Engineer: The target is a type II toxin-antitoxin system RelE/ParE family toxin from a Gammaproteobacteria bacterium.

Target sequence: MVVRPSTIPRSVLGPAVWHPRAANLRANSVALRWTQSAYGDLRRLYDFLEPVNPGAAIRAVRLIVNRIERIPPQPRLGERLPRFGPREVRRVLVAKYEIRYELTDSDVVVLRIFHAREDR

Starting nanobody, numbered sequentially: QVQLVESGGGLVQAGGSLRLSCAASGRTSSLKSMGWFRQAQGKEREFVATIRLSSGRTYYTNSVKGRFTISRDDATNTVYLQMNSLKPEDTAIYYCAAVHFEPRSGYGNFLLYHYWGQGTQVTVSS

Structure prediction before any mutation:
């Protein structure tokens, strides 16, 4: 049975109820997932800021997570990175951070989170 | 900085109950989620339960649903794990964890949580 996701972002449903092929009600909804590398990146970015400015570290993590959770409703607003070939890999920027993600048929997959190389 | 201190672990017979506590101190007003993980000998740390501090919404791993209940006391910055109908496979070190945001997904991944307690041993004998 093929069931398509609803228009509600999959991140609201979380991993505990995630079943993209069993409960799809609307064709354009996508689930949000993170790689282990993406989780590790978030932790490293927090750990870098926390000793210097704990308030800034908390704000940065919240800003990054909030931006990530707004990707699934409009998954193609990020800039496509064509060097990844047939994979649809895109990026969005928030403050001095780059969030790199892949869009598949059913998922937005957060791949990496970087501190931007350039301050502009 | 946030410090987490667990208590309430111990030895209990199968079918028994135990209540774990996790007291948070320090910069606790910025915490948004707290939860419990466990680690059995020779295994990776696994998710047990989490609670969103803003709404009280809870999430559980499947193996503990209906047996374990996570709850909180906002006045004391304490989160509890009530463990009923304990089984030998629940034997593990139980860790309290906390984070400054409310994850919509990935809340079961231990890399997401920044603060950890020292752990409290729960041993369930058959």
């Amino acid at each position: 049975m093929v069931v398509r996701p609803s228009t509600i972002p999959r991140s609201v449903l979380g991993p505990a109820v995630w079943h993209p092929r069993a409960a799809n009600l609307r064709a354009n909804s996508v689930a949000l997932r993170w790689t282990q590398s993406a989780y590790g990146d978030l932790r490293r970015l927090y750990d870098f800021l926390e000793p210097v400015n704990p308030g800034a570290a908390i704000r940065a993590v919240r800003l990054i997570v909030n931006r990530i959770e707004r990707i699934p409703p409009q998954p193609r607003l990020g800039e496509r990175l064509p060097r990844f070939g047939p994979r649809e890999v895109r990026r969005v920027l928030v403050a001095k951070y780059e969030i790199r993600y892949e869009l598949t048929d059913s998922d937005v997959v957060v791949l990496r989170i970087f501190h931007a190389r350039e301050d502009r | 900085q946030v410090q987490l201190v667990e208590s309430g672990g111990g030895l209990v017979q199968a079918g028994g109950s135990l209540r774990l506590s996790c007291a948070a101190s320090g910069r606790t007003s910025s915490l948004k989620s707290m939860g419990w993980f466990r680690q059995a000998q020779g295994k990776e740390r696994e998710f047990v339960a989490t609670i969103r501090l803003s709404s009280g919404r809870t999430y559980y791993t499947n193996s503990v649903k209906g047996r374990f209940t996570i709850s909180r006391d906002d006045a004391t910055n304490t989160v509890y794990l009530q463990m009923n109908s304990l089984k030998p496979e629940d034997t593990a070190i139980y860790y309290c964890a906390a984070v400054h945001f409310e994850p919509r997904s990935g809340y079961g991944n231990f890399l997401l949580y920044h603060y950890w307690g020292q752990g409290t041993q729960v041993t369930v004998s058959s």

Analyst: Every structure and binding effect discussed here is a computer prediction, not a measurement.

Engineer: The first mutant is F101V. In the binder's CDR3, Phe101 rests against the target's Leu42, Val61 and Val65. How does valine compare?

Analyst: It ranks worse, so the starting design remains the template, the design we build on. No reliable binding pose emerges. Valine is also hydrophobic, but probably too short to fill this nonpolar patch as the ring does.

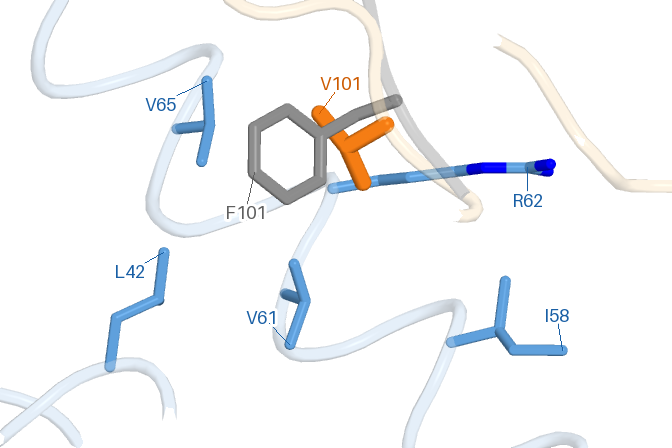
F101V laid onto the earlier pose near target Leu42, Val61 and Val65, with the old side chain gray, the new one orange and target residues blue. Dashes in these pictures mark polar contacts in a single prediction; the text follows the consensus of the predictions, so the two can differ.

Engineer: What about R104W? Arg104 in CDR3 lies against target Glu69 and forms a backbone hydrogen bond with it.

Analyst: That is predicted to impair binding, and arginine stays. The mutant's placement is uncertain, but a bulky neutral ring plausibly suits the acidic Glu69 less well than a flexible, positive side chain.

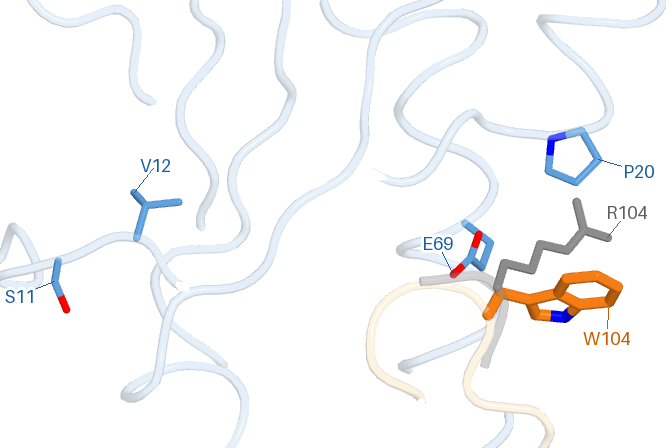
R104W with target Ser11, Val12, Pro20 and Glu69.

Engineer: Asn109 in CDR3 hydrogen-bonds to target Gln36 and leans on Tyr39. What does N109K do?

Analyst: It comes out far behind in the prediction and is dropped. There is no dependable pose to inspect, though lysine may be too long, or its charge unwelcome, where a compact amide fits.

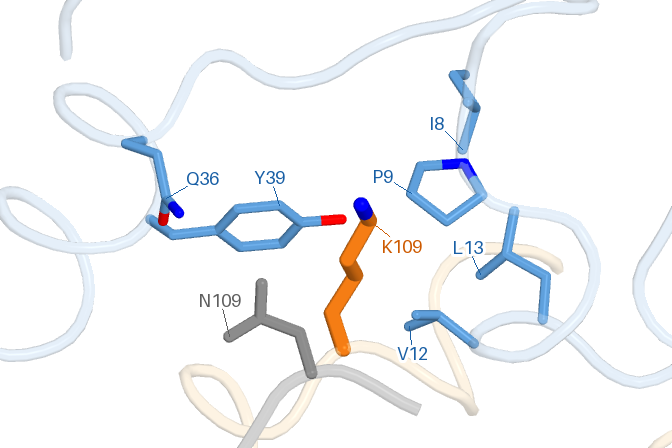
N109K with target residues including Gln36 and Tyr39.

Engineer: H114F replaces a CDR3 histidine that touches target Tyr46. How does it fare?

Analyst: The substitution is predicted to be advantageous and enters the template. Phe114 contacts target Leu42, Arg43, Tyr46 and Val61, with a backbone hydrogen bond to Arg43. The pose shifts, and binder Asn109 loses its bond to target Gln36. Broader packing by a less polar ring probably outweighs that loss.

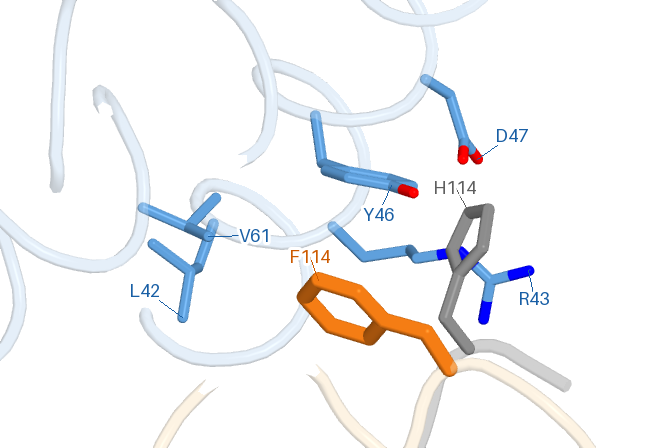
H114F among target Leu42, Arg43, Tyr46 and Val61.

Engineer: In CDR1, Ser30 makes a backbone hydrogen bond with target Arg62. What happens with S30I?

Analyst: It ranks far worse, without a trustworthy pose, so serine is kept. Even a backbone bond can depend on the side chain: a branched isoleucine might crowd its neighbours or reshape the loop.

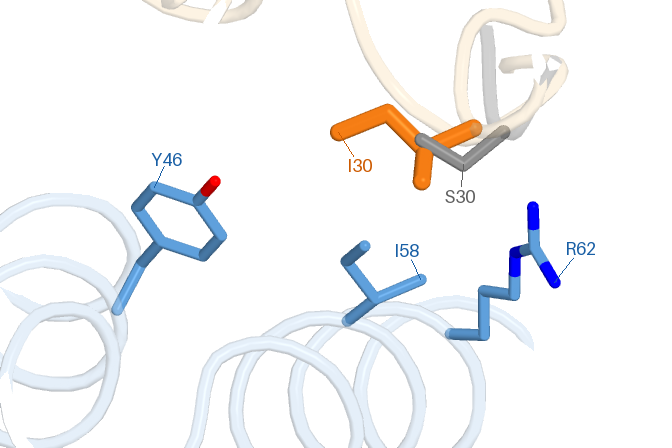
S30I laid onto the earlier pose, beside target Tyr46, Ile58 and Arg62.

Engineer: Leu112 in CDR3 sits against target Tyr39. And if we take L112W?

Analyst: That is predicted to be severely damaging, and leucine remains. Trp112 reaches target Trp34, Tyr39 and Val65, but with the binder in a different pose. The large ring probably cannot fit the template's arrangement, so touching more residues need not mean a better interface.

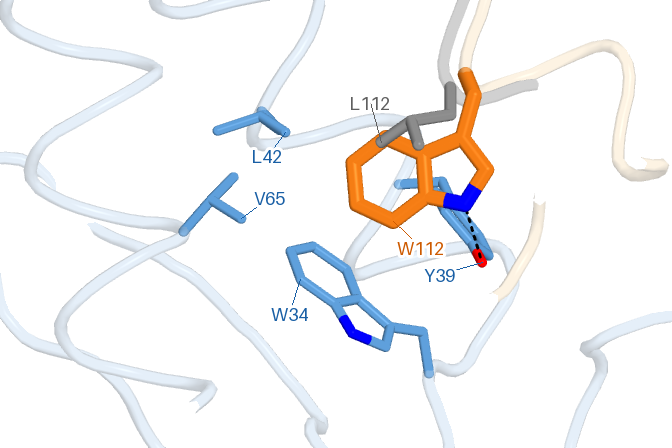
L112W with target Trp34, Tyr39, Leu42 and Val65.

Engineer: His100 in CDR3 hydrogen-bonds to target Tyr46, touches both it and Ile58, and has a backbone bond to Arg62. How does H100F rank?

Analyst: Far worse, which leaves the template unchanged. The mutant cannot be placed with confidence. Phenylalanine keeps a ring but lacks histidine's nitrogens, so losing the bond to Tyr46 is a likely cause. The same exchange is favored at binder position 114, where the histidine has no such bond to give up.

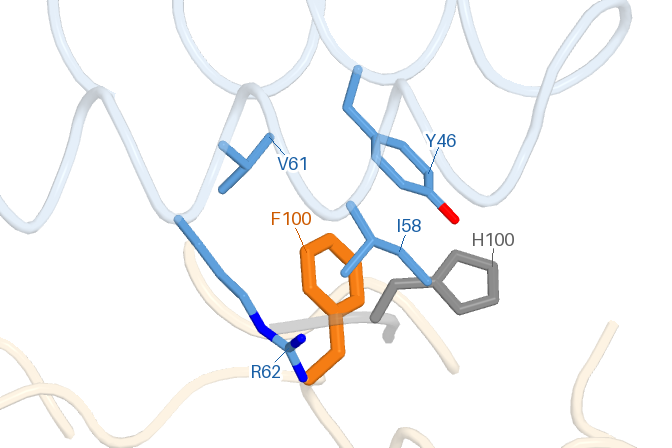
H100F with target Tyr46, Ile58, Val61 and Arg62.

Engineer: In the current template, binder Asn109 simply rests on target Tyr39. What about N109L?

Analyst: Leucine is predicted to impair binding greatly and is not adopted. No clear pose results. Since both lysine and leucine fall behind, charge alone is an unlikely explanation, and the position seems to prefer a small polar group.

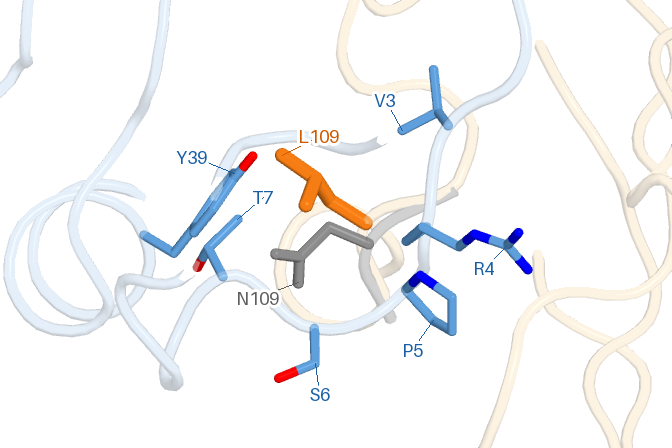
N109L laid onto the earlier pose, with target Val3 through Thr7 and Tyr39.

Engineer: Tyr115 in CDR3 hydrogen-bonds to target Tyr46. Where does Y115N land?

Analyst: Far behind in the prediction, so tyrosine stays. The binding geometry is unresolved. Asparagine can form hydrogen bonds too, but it probably lacks the reach and aromatic surface needed here.

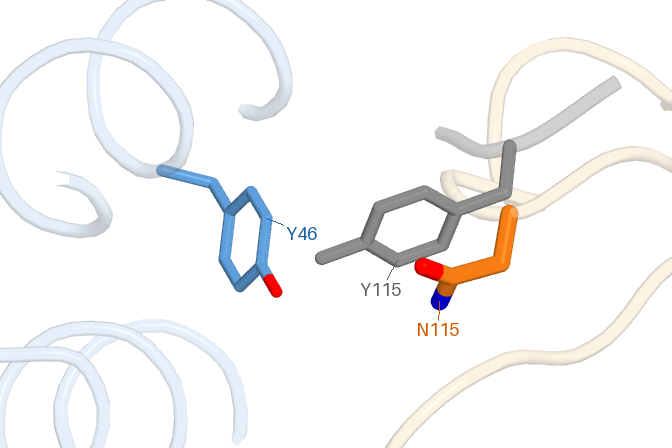
Y115N beside target Tyr46.

Engineer: Lys32 in CDR1 lies against target Arg62, putting like charges close together. What does K32R give?

Analyst: It is predicted to improve binding, so the template now carries Arg32 along with Phe114. The pose shifts, yet arginine has the same contact and the same like-charge pairing, so the contacts do not explain the gain. Flat guanidinium groups can stack despite their charges, but that is only a possibility here.

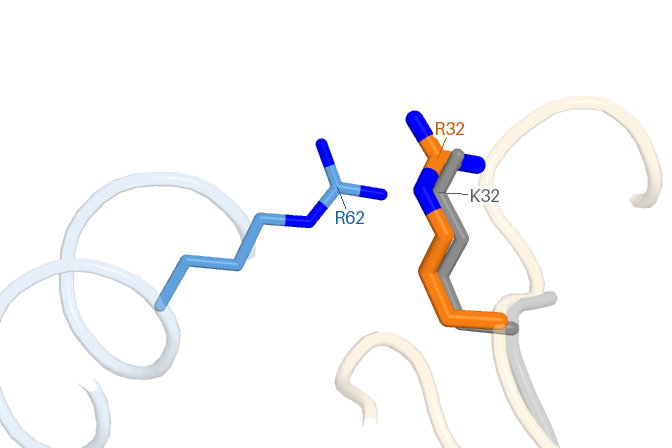
K32R beside target Arg62.

Engineer: Arg27, also in CDR1, touches target Pro54 in this template. How about R27V?

Analyst: It is predicted to be tolerated, ranking about the same, and the template keeps arginine. The binder moves, and Val27 has no persistent contact with the target. That suggests the Pro54 contact contributes little.

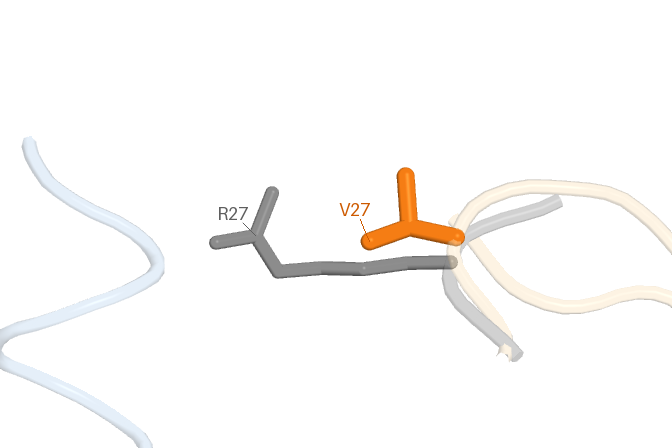
R27V with the old binder laid onto the new pose and no target residue near enough to draw.

Engineer: Gly106 in CDR3 only grazes target Val2. What is the result of G106N?

Analyst: This mutant comes out ahead in the prediction and becomes the template. With a shift in pose, Asn106 hydrogen-bonds to the backbone of target Leu32, in a strand. The amide probably adds an anchor beside the mostly helical site, which glycine has no side chain to provide.

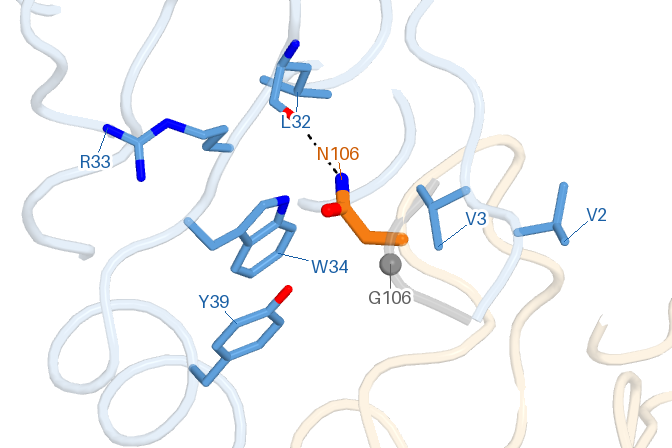
G106N with target residues including Val2, Leu32, Arg33 and Trp34.

Engineer: R32K puts lysine back where binder Arg32 meets the like-charged target Arg62. How does it compare now that Asn106 is present?

Analyst: It ranks worse, and Arg32 is retained. Lysine still touches Arg62, but the pose shifts: binder Leu111 gains contact with target Gln36, while framework Gln1 loses its backbone hydrogen bond to target Glu50. Arginine is thus preferred with or without Asn106, perhaps through how it seats the whole binder.

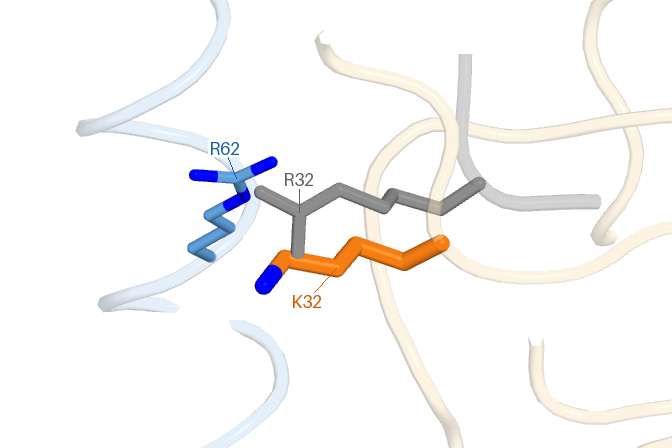
R32K beside target Arg62.

Engineer: Binder Phe114 now lies against target Leu42, Arg43 and Tyr46, keeping its backbone bond to Arg43. What does F114D do?

Analyst: It is predicted to be highly damaging, so phenylalanine stays. No convincing pose is found. Aspartate could in principle pair with Arg43, but removing the ring and placing a charge beside Leu42 probably costs much more.

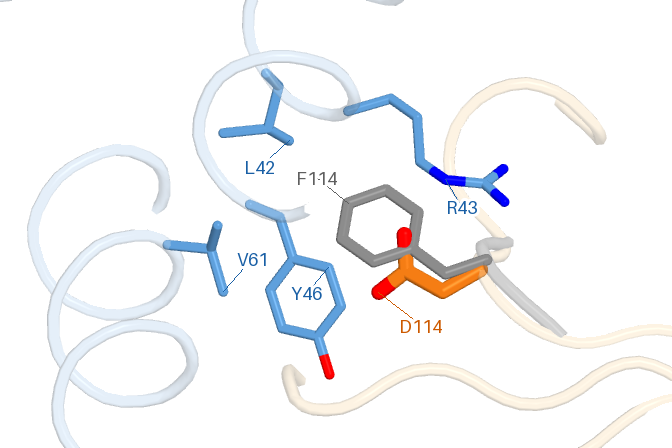
F114D laid onto the earlier pose, with target Leu42, Arg43, Tyr46 and Val61.

Engineer: Leu111 in CDR3 contacts target Tyr39. How does L111T turn out?

Analyst: It ranks far worse and is set aside. Thr111 still touches Tyr39, but the binder shifts. Its Gln1 and Asn106 lose their hydrogen bonds to target Glu50 and Leu32, respectively, and its Tyr115 no longer rests against target Tyr46. Leucine's longer nonpolar side chain may hold the loop in a position that supports these other contacts.

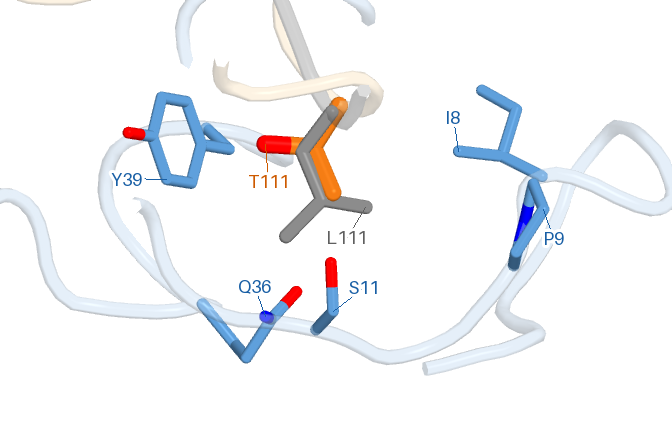
L111T with the old binder laid onto the new pose, near target Gln36 and Tyr39.

Engineer: In the template, binder Tyr115 both hydrogen-bonds to target Tyr46 and lies against it. What about Y115R?

Analyst: Arginine is predicted to impair binding sharply, and the template stands. Arg115 keeps a hydrogen bond to Tyr46 and forms a salt bridge with target Glu50, but the ring packing is gone. Binder Asn106 trades its bond to target Leu32 for one to Tyr39, and binder Gln1 and Arg104 lose their backbone bonds to target Glu50 and Glu69. Taken with Y115N, this suggests that polar contacts cannot replace the aromatic ring.

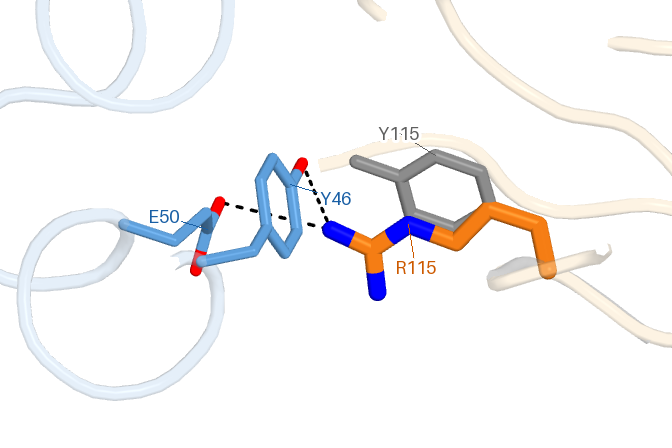
Y115R with the old binder laid onto the new pose, beside target Tyr46 and Glu50.

Engineer: Which design is best overall?

Analyst: The one carrying H114F, K32R and G106N. It ranks far better than the start, and its interface is predicted with confidence.

Final sequence: QVQLVESGGGLVQAGGSLRLSCAASGRTSSLRSMGWFRQAQGKEREFVATIRLSSGRTYYTNSVKGRFTISRDDATNTVYLQMNSLKPEDTAIYYCAAVHFEPRSNYGNFLLYFYWGQGTQVTVSS

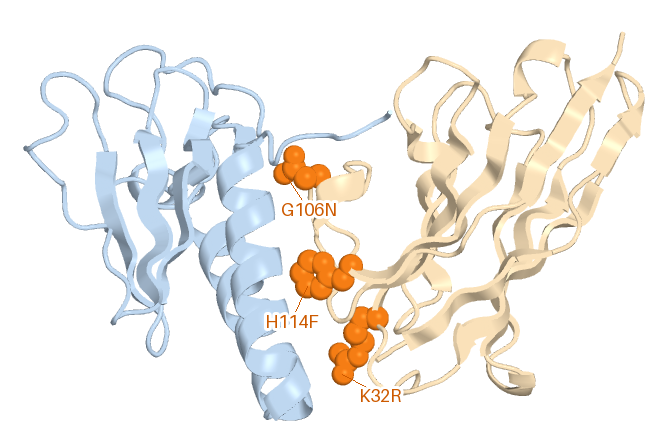
The final complex, with the target pale blue, the binder pale orange and the K32R, G106N and H114F side chains as orange spheres.

Engineer: So what does this target want from a binder?

Analyst: The predictions favor an interface carried mainly by CDR3 against the target's helices. Phenylalanines suit binder positions 101 and 114, the first over target Leu42, Val61 and Val65, the second against Leu42, Arg43 and Tyr46. Binder His100 and Tyr115 offer Tyr46 rings that can also hydrogen-bond. Around target Tyr39, the preference is for leucines at 111 and 112 and a compact amide at 109, which hydrogen-bonds to that tyrosine in the final model.

Polar contacts complete the site. Binder Asn106 reaches the backbone of target Leu32, and binder Arg104 ends up in a salt bridge with target Glu69. In CDR1, a small serine at 30 and an arginine at 32 are favored beside target Arg62, while position 27 accepts valine as readily as arginine.

The predictions argue against replacing the aromatic rings with small or charged side chains, removing His100's hydrogen-bonding ability, shortening Leu111 to a polar residue, or adding bulk at 30, 104, 109 or 112. They also favor judging a new contact by what happens across the whole interface, since a local gain can come with losses elsewhere.